# Mutations in a minibinder against a bacterial MaoC family dehydratase

The target is a bacterial MaoC family dehydratase.

Target sequence: MTNPWTSVPSVRRCGAPNPSRRASTVVDYDPALIGKVFEITEPVTVTPEMIRNFCEALGETNPLYTDEQAAKNGPYGGIVAPPAFAITFRNGRHFFQNIPRFGRSGFDAGKDVEFVSPIRPGDQVTLNSSVKEIYEKTGRSGSMVFVVVRSTLKNQRGEVVAHIDHRFMHRA

Starting binder: MSLLDRYPSVEYAQRLAKKYFGEIAEAYYHGRRVRFTGEEEARMLEIMRDLLEHDAEEKRRAAQ

This is the structural model for those sequences.
């Protein structure tokens, strides 16, 4: 894996010994896309009512999320939303338009979620989306290209609440 | 389709949702990542939406 954009005939020199550049990146894409935020959603203000309604609907009873007095004396110094509340925020209308496409079709191959800090009442949160990586895997069924899009949930102080990595798989 | 068309009770749906949310909470507490397949994610989001919509409808009815 020596050069992510070589392995296509156009980058190899004819007639010379060619070190293997079997990169996981036989796919052609603009490398400047990696890490470039392509969408920031409109801020959503998280209210105590939103947290309460979420907890009531889901049957959440943990006092850290539901009891102001207990939460005040707990590790967060006040009510926080349950971690799962972070996954209720939606990306904007440009999200799918900005995901690179490869081959004939793509599949939603699921998500990885990393939680970093809690959401507090009064927080204003945004989703900040960029392409995290693009890589190829070759298996028994042939070649697959994976596009990982990272949506980072941030609050009004710029603190990371969570990273949500969307995996999209494309068959060549 | 309403919550009670898919599940025998609100409590049953809440218990099923807690399977997914408990894994999320444990991962958060321990600084770990949580991975969902596309199918698991779809099921988790469906249950969550059904519960939220049901609760909102019950609150609207109670306010009449």
């Amino acid at each position: 894996m020596t050069n992510p954009w070589t392995s296509v005939p156009s980058v190899r020199r004819c007639g010379a010994p060619n070190p293997s550049r079997r990169a996981s990146t036989v796919v052609d894409y603009d490398p400047a896309l990696i890490g470039k935020v392509f969408e920031i959603t409109e801020p959503v203000t998280v209210t105590p009512e939103m947290i309460r309604n979420f907890c009531e609907a889901l049957g959440e009873t943990n006092p850290l999320y539901t009891d102001e007095q207990a939460a005040k004396n707990g590790p967060y110094g006040g009510i926080v939303a349950p971690p799962a509340f972070a996954i209720t925020f939606r990306n904007g209308r440009h999200f799918f338009q900005n995901i690179p496409r490869f081959g004939r079709s793509g599949f939603d191959a699921g998500k990885d979620v990393e939680f970093v800090s809690p959401i507090r009442p009064g927080d204003q949160v945004t989703l900040n989306s960029s392409v995290k990586e693009i890589y190829e895997k070759t298996g028994r069924s042939g070649s697959m290209v994976f596009v990982v899009v990272r949506s980072t949930l941030k609050n009004q102080r710029g603190e990371v609440v969570a990273h949500i990595d969307h995996r999209f798989m494309h068959r060549a | 389709m309403s919550l009670l068309d898919r599940y025998p009770s609100v409590e049953y749906a809440q218990r099923l949702a807690k399977k997914y949310f408990g894994e999320i909470a444990e991962a958060y507490y321990h600084g770990r990542r949580v991975r969902f397949t596309g199918e698991e994610e779809a099921r988790m989001l469906e249950i969550m939406r059904d519960l939220l919509e049901h609760d909102a409808e019950e609150k609207r009815r109670a306010a009449q």

All structures and effects on binding described here come from computational prediction, not from measurement.

## I to L at position 24

Binder I24, in helix 1, rests against target P83, A84 and F115. With leucine in its place, the predicted effect is positive, and this mutant becomes the reference, the design on which further mutations are made and judged. L24 keeps A84 and F115 but leaves P83. The two side chains are equal in size, so the gain probably comes from shape.

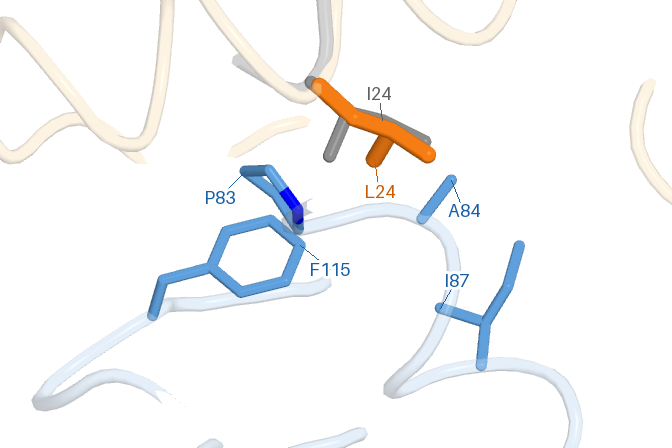
I to L at position 24, with the old side chain gray, the new one orange, and target P83, A84, I87 and F115 blue. Here and below, any dashes link polar atoms that lie close in one sampled model; the text follows the consensus of the predictions, so the two can differ.

## R to D at position 35 and D to Y at position 55

R35, on the binder's strand, forms a salt bridge with target D112, while D55 in helix 2 touches target A57. The mutant comes out far behind in the prediction and is dropped. D35 pairs with target R167 but faces the like charge of D112, and Y55 lies against target E56 and A57. Repulsion from D112 is a plausible cause, although the tyrosine may contribute.

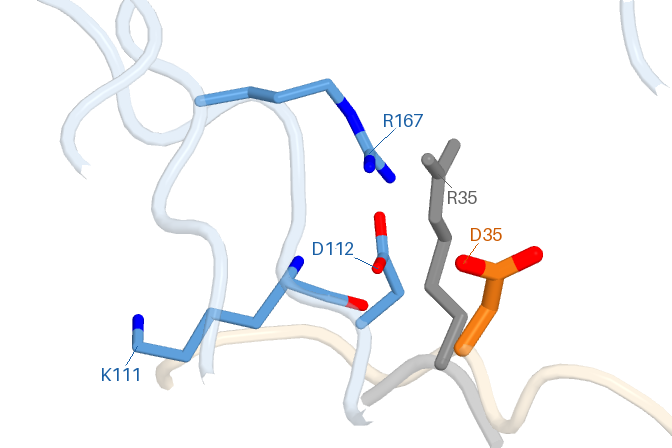
R to D at position 35 near target K111, D112 and R167, with the old binder superposed on the new pose.

## F to N at position 21 and L to H at position 24

Binder F21 contacts target L58 and A84, and L24 contacts target A84 and F115. Replacing both is predicted to destabilize the complex greatly, so the reference stands. The mutant cannot be placed reliably, leaving its contacts unknown. Two polar side chains probably suit this nonpolar surface poorly.

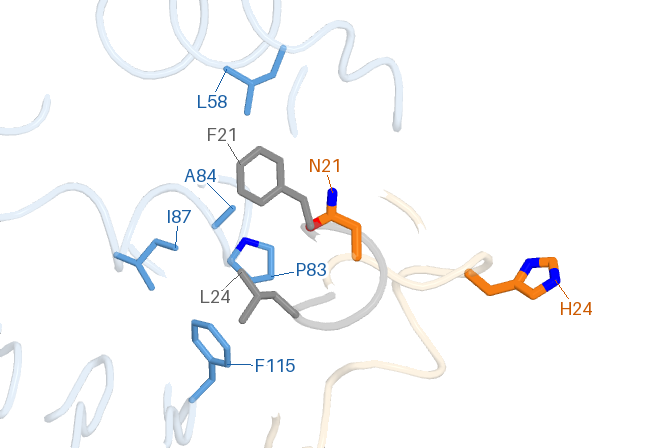
F to N at position 21 and L to H at position 24, overlaid on the reference pose near target L58, A84 and F115.

## Y to W at position 28 and L to V at position 51

Binder Y28 reaches target Y76, P83, F115, S117 and P118, while L51 touches target L58. The modelled interface deteriorates sharply, and neither mutation is kept. No trustworthy arrangement of the complex emerges. Tryptophan may be too bulky here, or valine too short to reach L58.

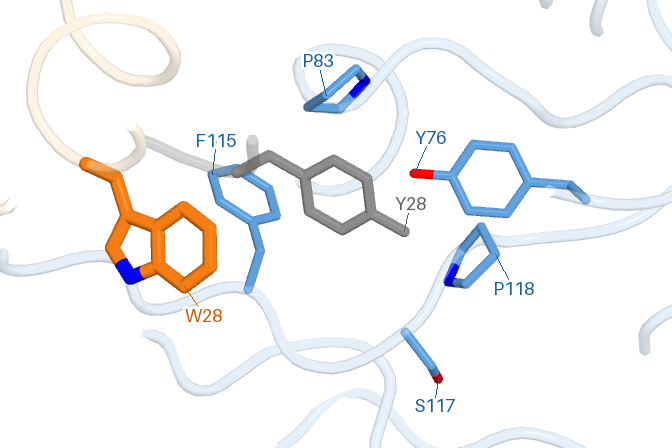
Y to W at position 28, overlaid on the reference pose near target Y76, P83, F115, S117 and P118.

## E to R at position 23 and Y to A at position 28

Binder E23 has no consistent partner, whereas Y28 spreads over the patch around target P83 and F115. The pair of mutations is predicted to boost binding greatly, and the mutant becomes the reference. R23 also lacks a partner. A28 retains only P83 and F115, while binder L24 and V34 gain packing against target V113. A smaller residue at 28 may let its neighbors settle closer, though an effect of the charge reversal cannot be excluded.

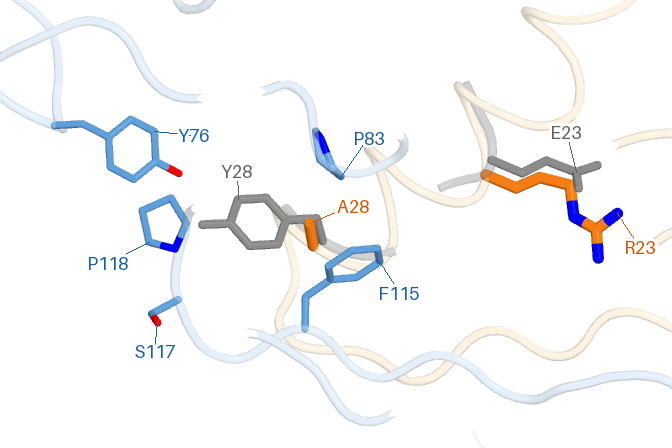
Y to A at position 28 and E to R at position 23, with target Y76, P83, F115, S117 and P118.

## M to Q at position 1 and H to Y at position 54

Neither M1 nor H54 of the binder makes lasting contact with the target. The predicted effect is neutral, and the reference is retained. Q1 and Y54 likewise stay out of the interface, which probably explains the tolerance.

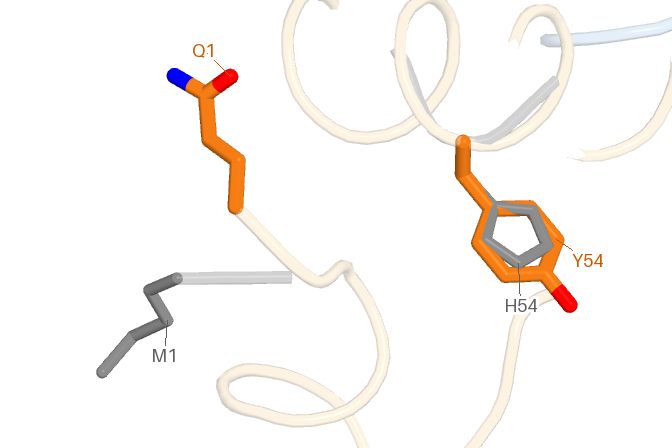
M to Q at position 1 and H to Y at position 54, with no target residue near enough to show.

## F to M at position 36 and M to F at position 48

The backbone of binder F36 hydrogen-bonds to target K111 and R167, and M48 in helix 2 sits against target F54 and I87. This mutant comes out behind in the prediction and is set aside. M36 keeps only the K111 bond, while F48 holds F54 and trades I87 for target L58 and T88. Either the lost bond or the fit of a rigid ring at 48 could be responsible.

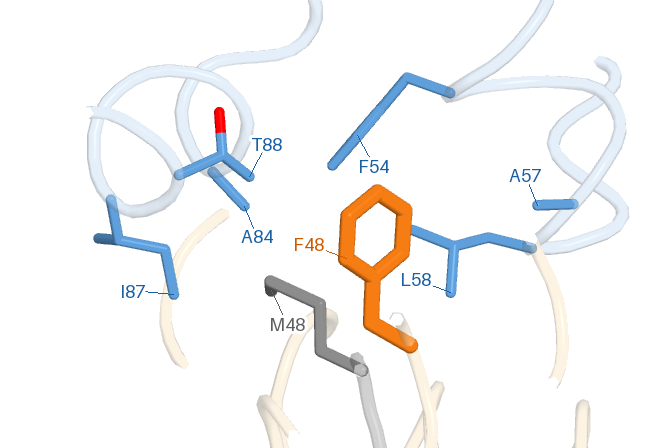
M to F at position 48, among target F54, L58, I87 and T88.

## Q to W at position 14 and T to V at position 37

Binder Q14 hydrogen-bonds to the backbone of target A57 and touches L58 and G59. T37, in a binder loop, only grazes target A109, G110 and R167. The predicted effect is negative, leaving the reference in place. W14 lies on A57 and L58 without the hydrogen bond, and V37 remains peripheral. The binder shifts, gaining backbone bonds to target D108 and A109 but losing the salt bridge from its R33 to target D165. The losses appear to outweigh the gains.

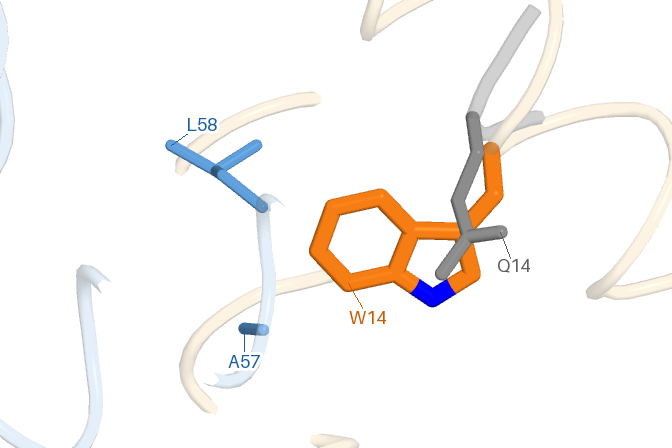
Q to W at position 14 beside target A57 and L58, with the old binder superposed on the new pose.

## L to M at position 24 and V to E at position 34

Binder L24 touches target A84, V113 and F115, while V34 meets V113 through both packing and a backbone hydrogen bond. The mutant comes out level in the prediction and is not adopted. M24 exchanges V113 for target I87, and E34 keeps just the backbone bond. Methionine presumably supplies similar nonpolar bulk, and strand pairing can survive a change of side chain.

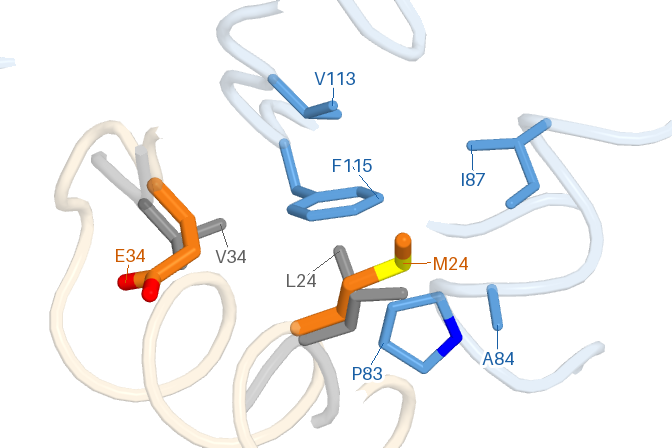
L to M at position 24 and V to E at position 34, with target A84, I87, V113 and F115.

## E to L at position 41

Binder E41, in helix 2, forms a salt bridge with target K111 but also lies near the like-charged target D108. Leucine is predicted to diminish binding, so the reference keeps its glutamate. L41 still leans on K111 but offers no polar interaction. Losing that partnership seems to cost more than relieving the repulsion returns.

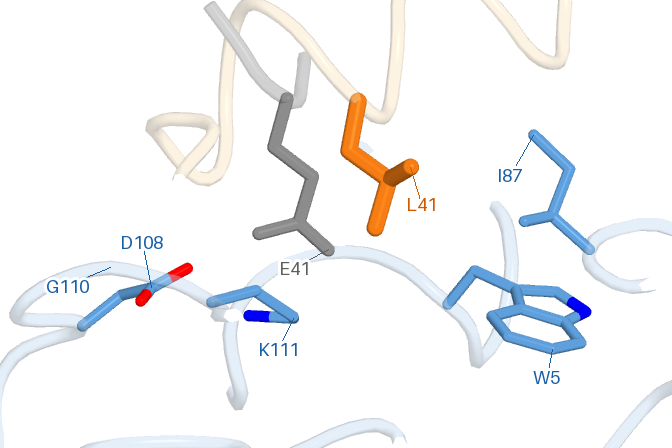
E to L at position 41, near target D108, G110 and K111.

## Q to M at position 14 and L to F at position 24

Binder Q14 bonds to the backbone of target A57, and L24 fits against target A84, V113 and F115. With both replaced, the modelled interface deteriorates, and the mutant is discarded. M14 loses the hydrogen bond. F24 gains target P83 and I87 but leaves V113, and binder M44 loses its own contact with I87. The missing bond, crowding by the ring, or both may account for the decline.

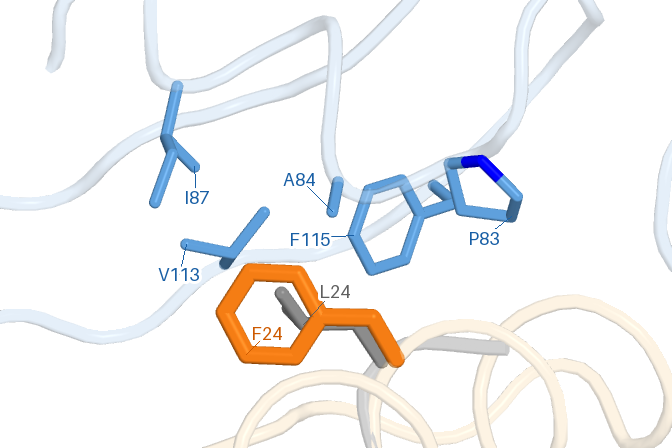
L to F at position 24, among target P83, A84, I87, V113 and F115.

## A to L at position 25 and A to Q at position 28

Binder A25 just brushes target P83, and A28 contacts target P83 and F115. Predicted binding is essentially unchanged, so both alanines stay. L25 makes fuller contact with P83, and Q28 keeps the same partners. There seems to be room for somewhat larger side chains, with no evident reward for filling it.

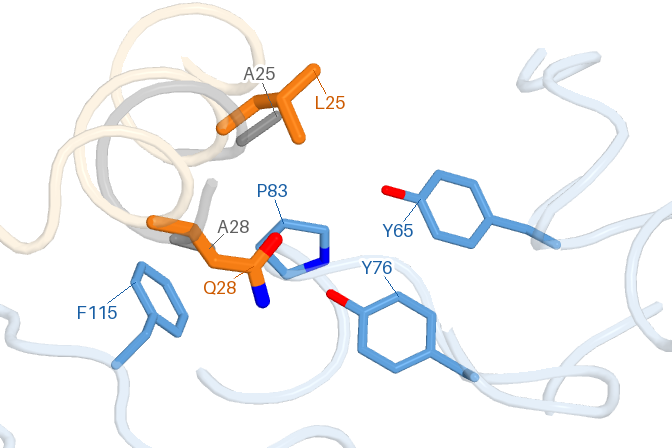
A to Q at position 28 and A to L at position 25, with target Y65, Y76, P83 and F115.

## R to K at position 33

R33, in a binder loop, touches target E114 and forms salt bridges with target D112 and D165, close to the positive K132 and R150. Lysine is predicted neither to stabilize nor to destabilize the complex, and it is not carried forward. K33 merely touches D112. The lost attraction may be offset by reduced repulsion in this patch of mixed charge.

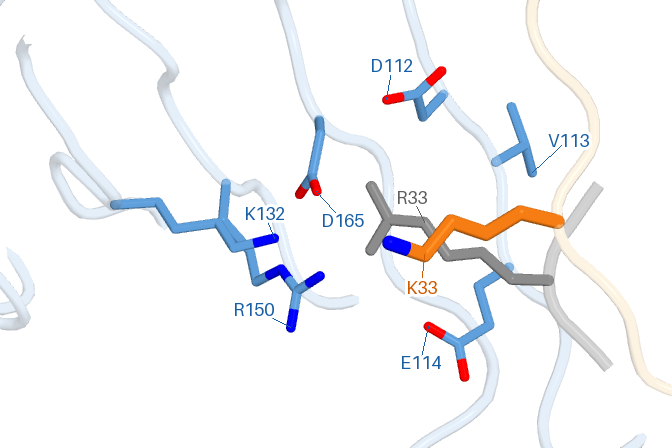
R to K at position 33, near target D112, E114, K132, R150 and D165.

## F to T at position 21 and E to N at position 41

Binder F21 covers target L58 and A84, while E41 pairs with target K111 beside D108. The modelled interface improves, making this mutant the reference. T21 retains only A84, N41 hydrogen-bonds to both D108 and K111, and binder Q14 gains a bond to the backbone of target E56. Asparagine plausibly removes the repulsion while, unlike leucine, keeping a polar link to K111. Its contribution cannot be separated from that of threonine.

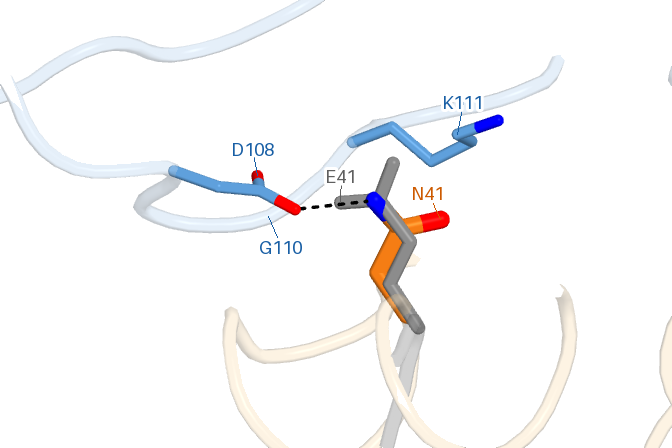
E to N at position 41, with target D108, G110 and K111.

## Y to E at position 12

Binder Y12, in helix 1, has no regular contact with the target. The prediction is about the same with glutamate, and the reference stands. E12 finds no partner either, so the position probably matters little to the interface.

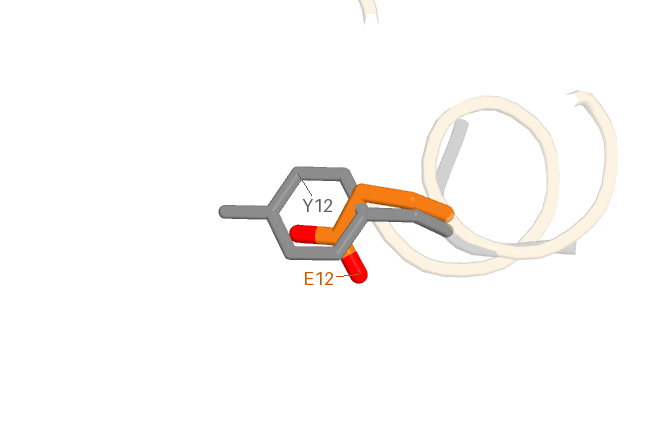
Y to E at position 12, with no target residue within drawing range.

## V to L at position 34

Binder V34 lies against target V113 and pairs with its backbone. The modelled interface holds steady, and valine is retained. L34 preserves the hydrogen bond but loses the packing, and binder A27 no longer touches target F115. As with glutamate here, the backbone appears to matter more than the side chain.

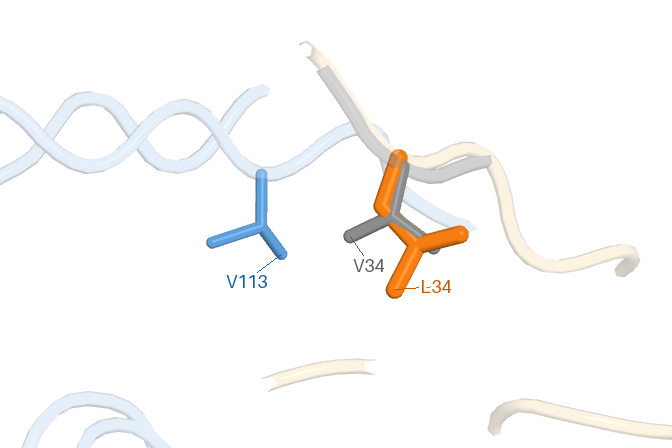
V to L at position 34, beside target V113.

## The resulting design and what the target favors

The best design overall comes out far ahead of the start in the prediction. It carries F to T at position 21, E to R at position 23, I to L at position 24, Y to A at position 28 and E to N at position 41.

Final binder: MSLLDRYPSVEYAQRLAKKYTGRLAEAAYHGRRVRFTGEENARMLEIMRDLLEHDAEEKRRAAQ

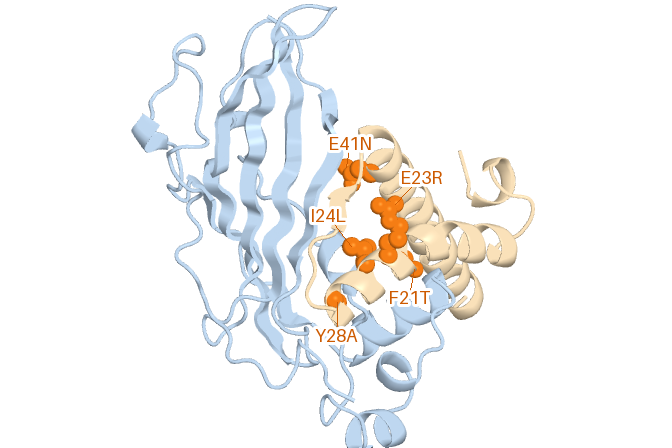
The final complex, with the target pale blue, the binder pale orange and side chains that differ from the start as orange spheres.

The predictions favor a binder whose strand pairs with target V113 and K111 through the backbone at positions 34 and 36, while its helices cover the adjoining nonpolar surface. Leucine at binder position 24 suits target A84, V113 and F115, and methionine appears tolerated. Small side chains suffice at 21, 25 and 28. On helix 2, binder M44, M48 and L52 cover target I87, F54 and L58.

Around this core, the favored design uses polar side chains: glutamine at 14 for the backbone of target E56 and A57, arginine at 35 for target D112, and asparagine at 41 between target D108 and K111. Binder position 33 accepts arginine or lysine, and positions 1, 12, 34 and 54 appear permissive.

The most direct predicted warning is against leucine at 41. Mutants with paired changes also argue, less certainly, against an acid at 35, aromatic rings at 24, 28 or 48, loss of the hydrogen-bonding amide at 14, and making 21 and 24 polar together.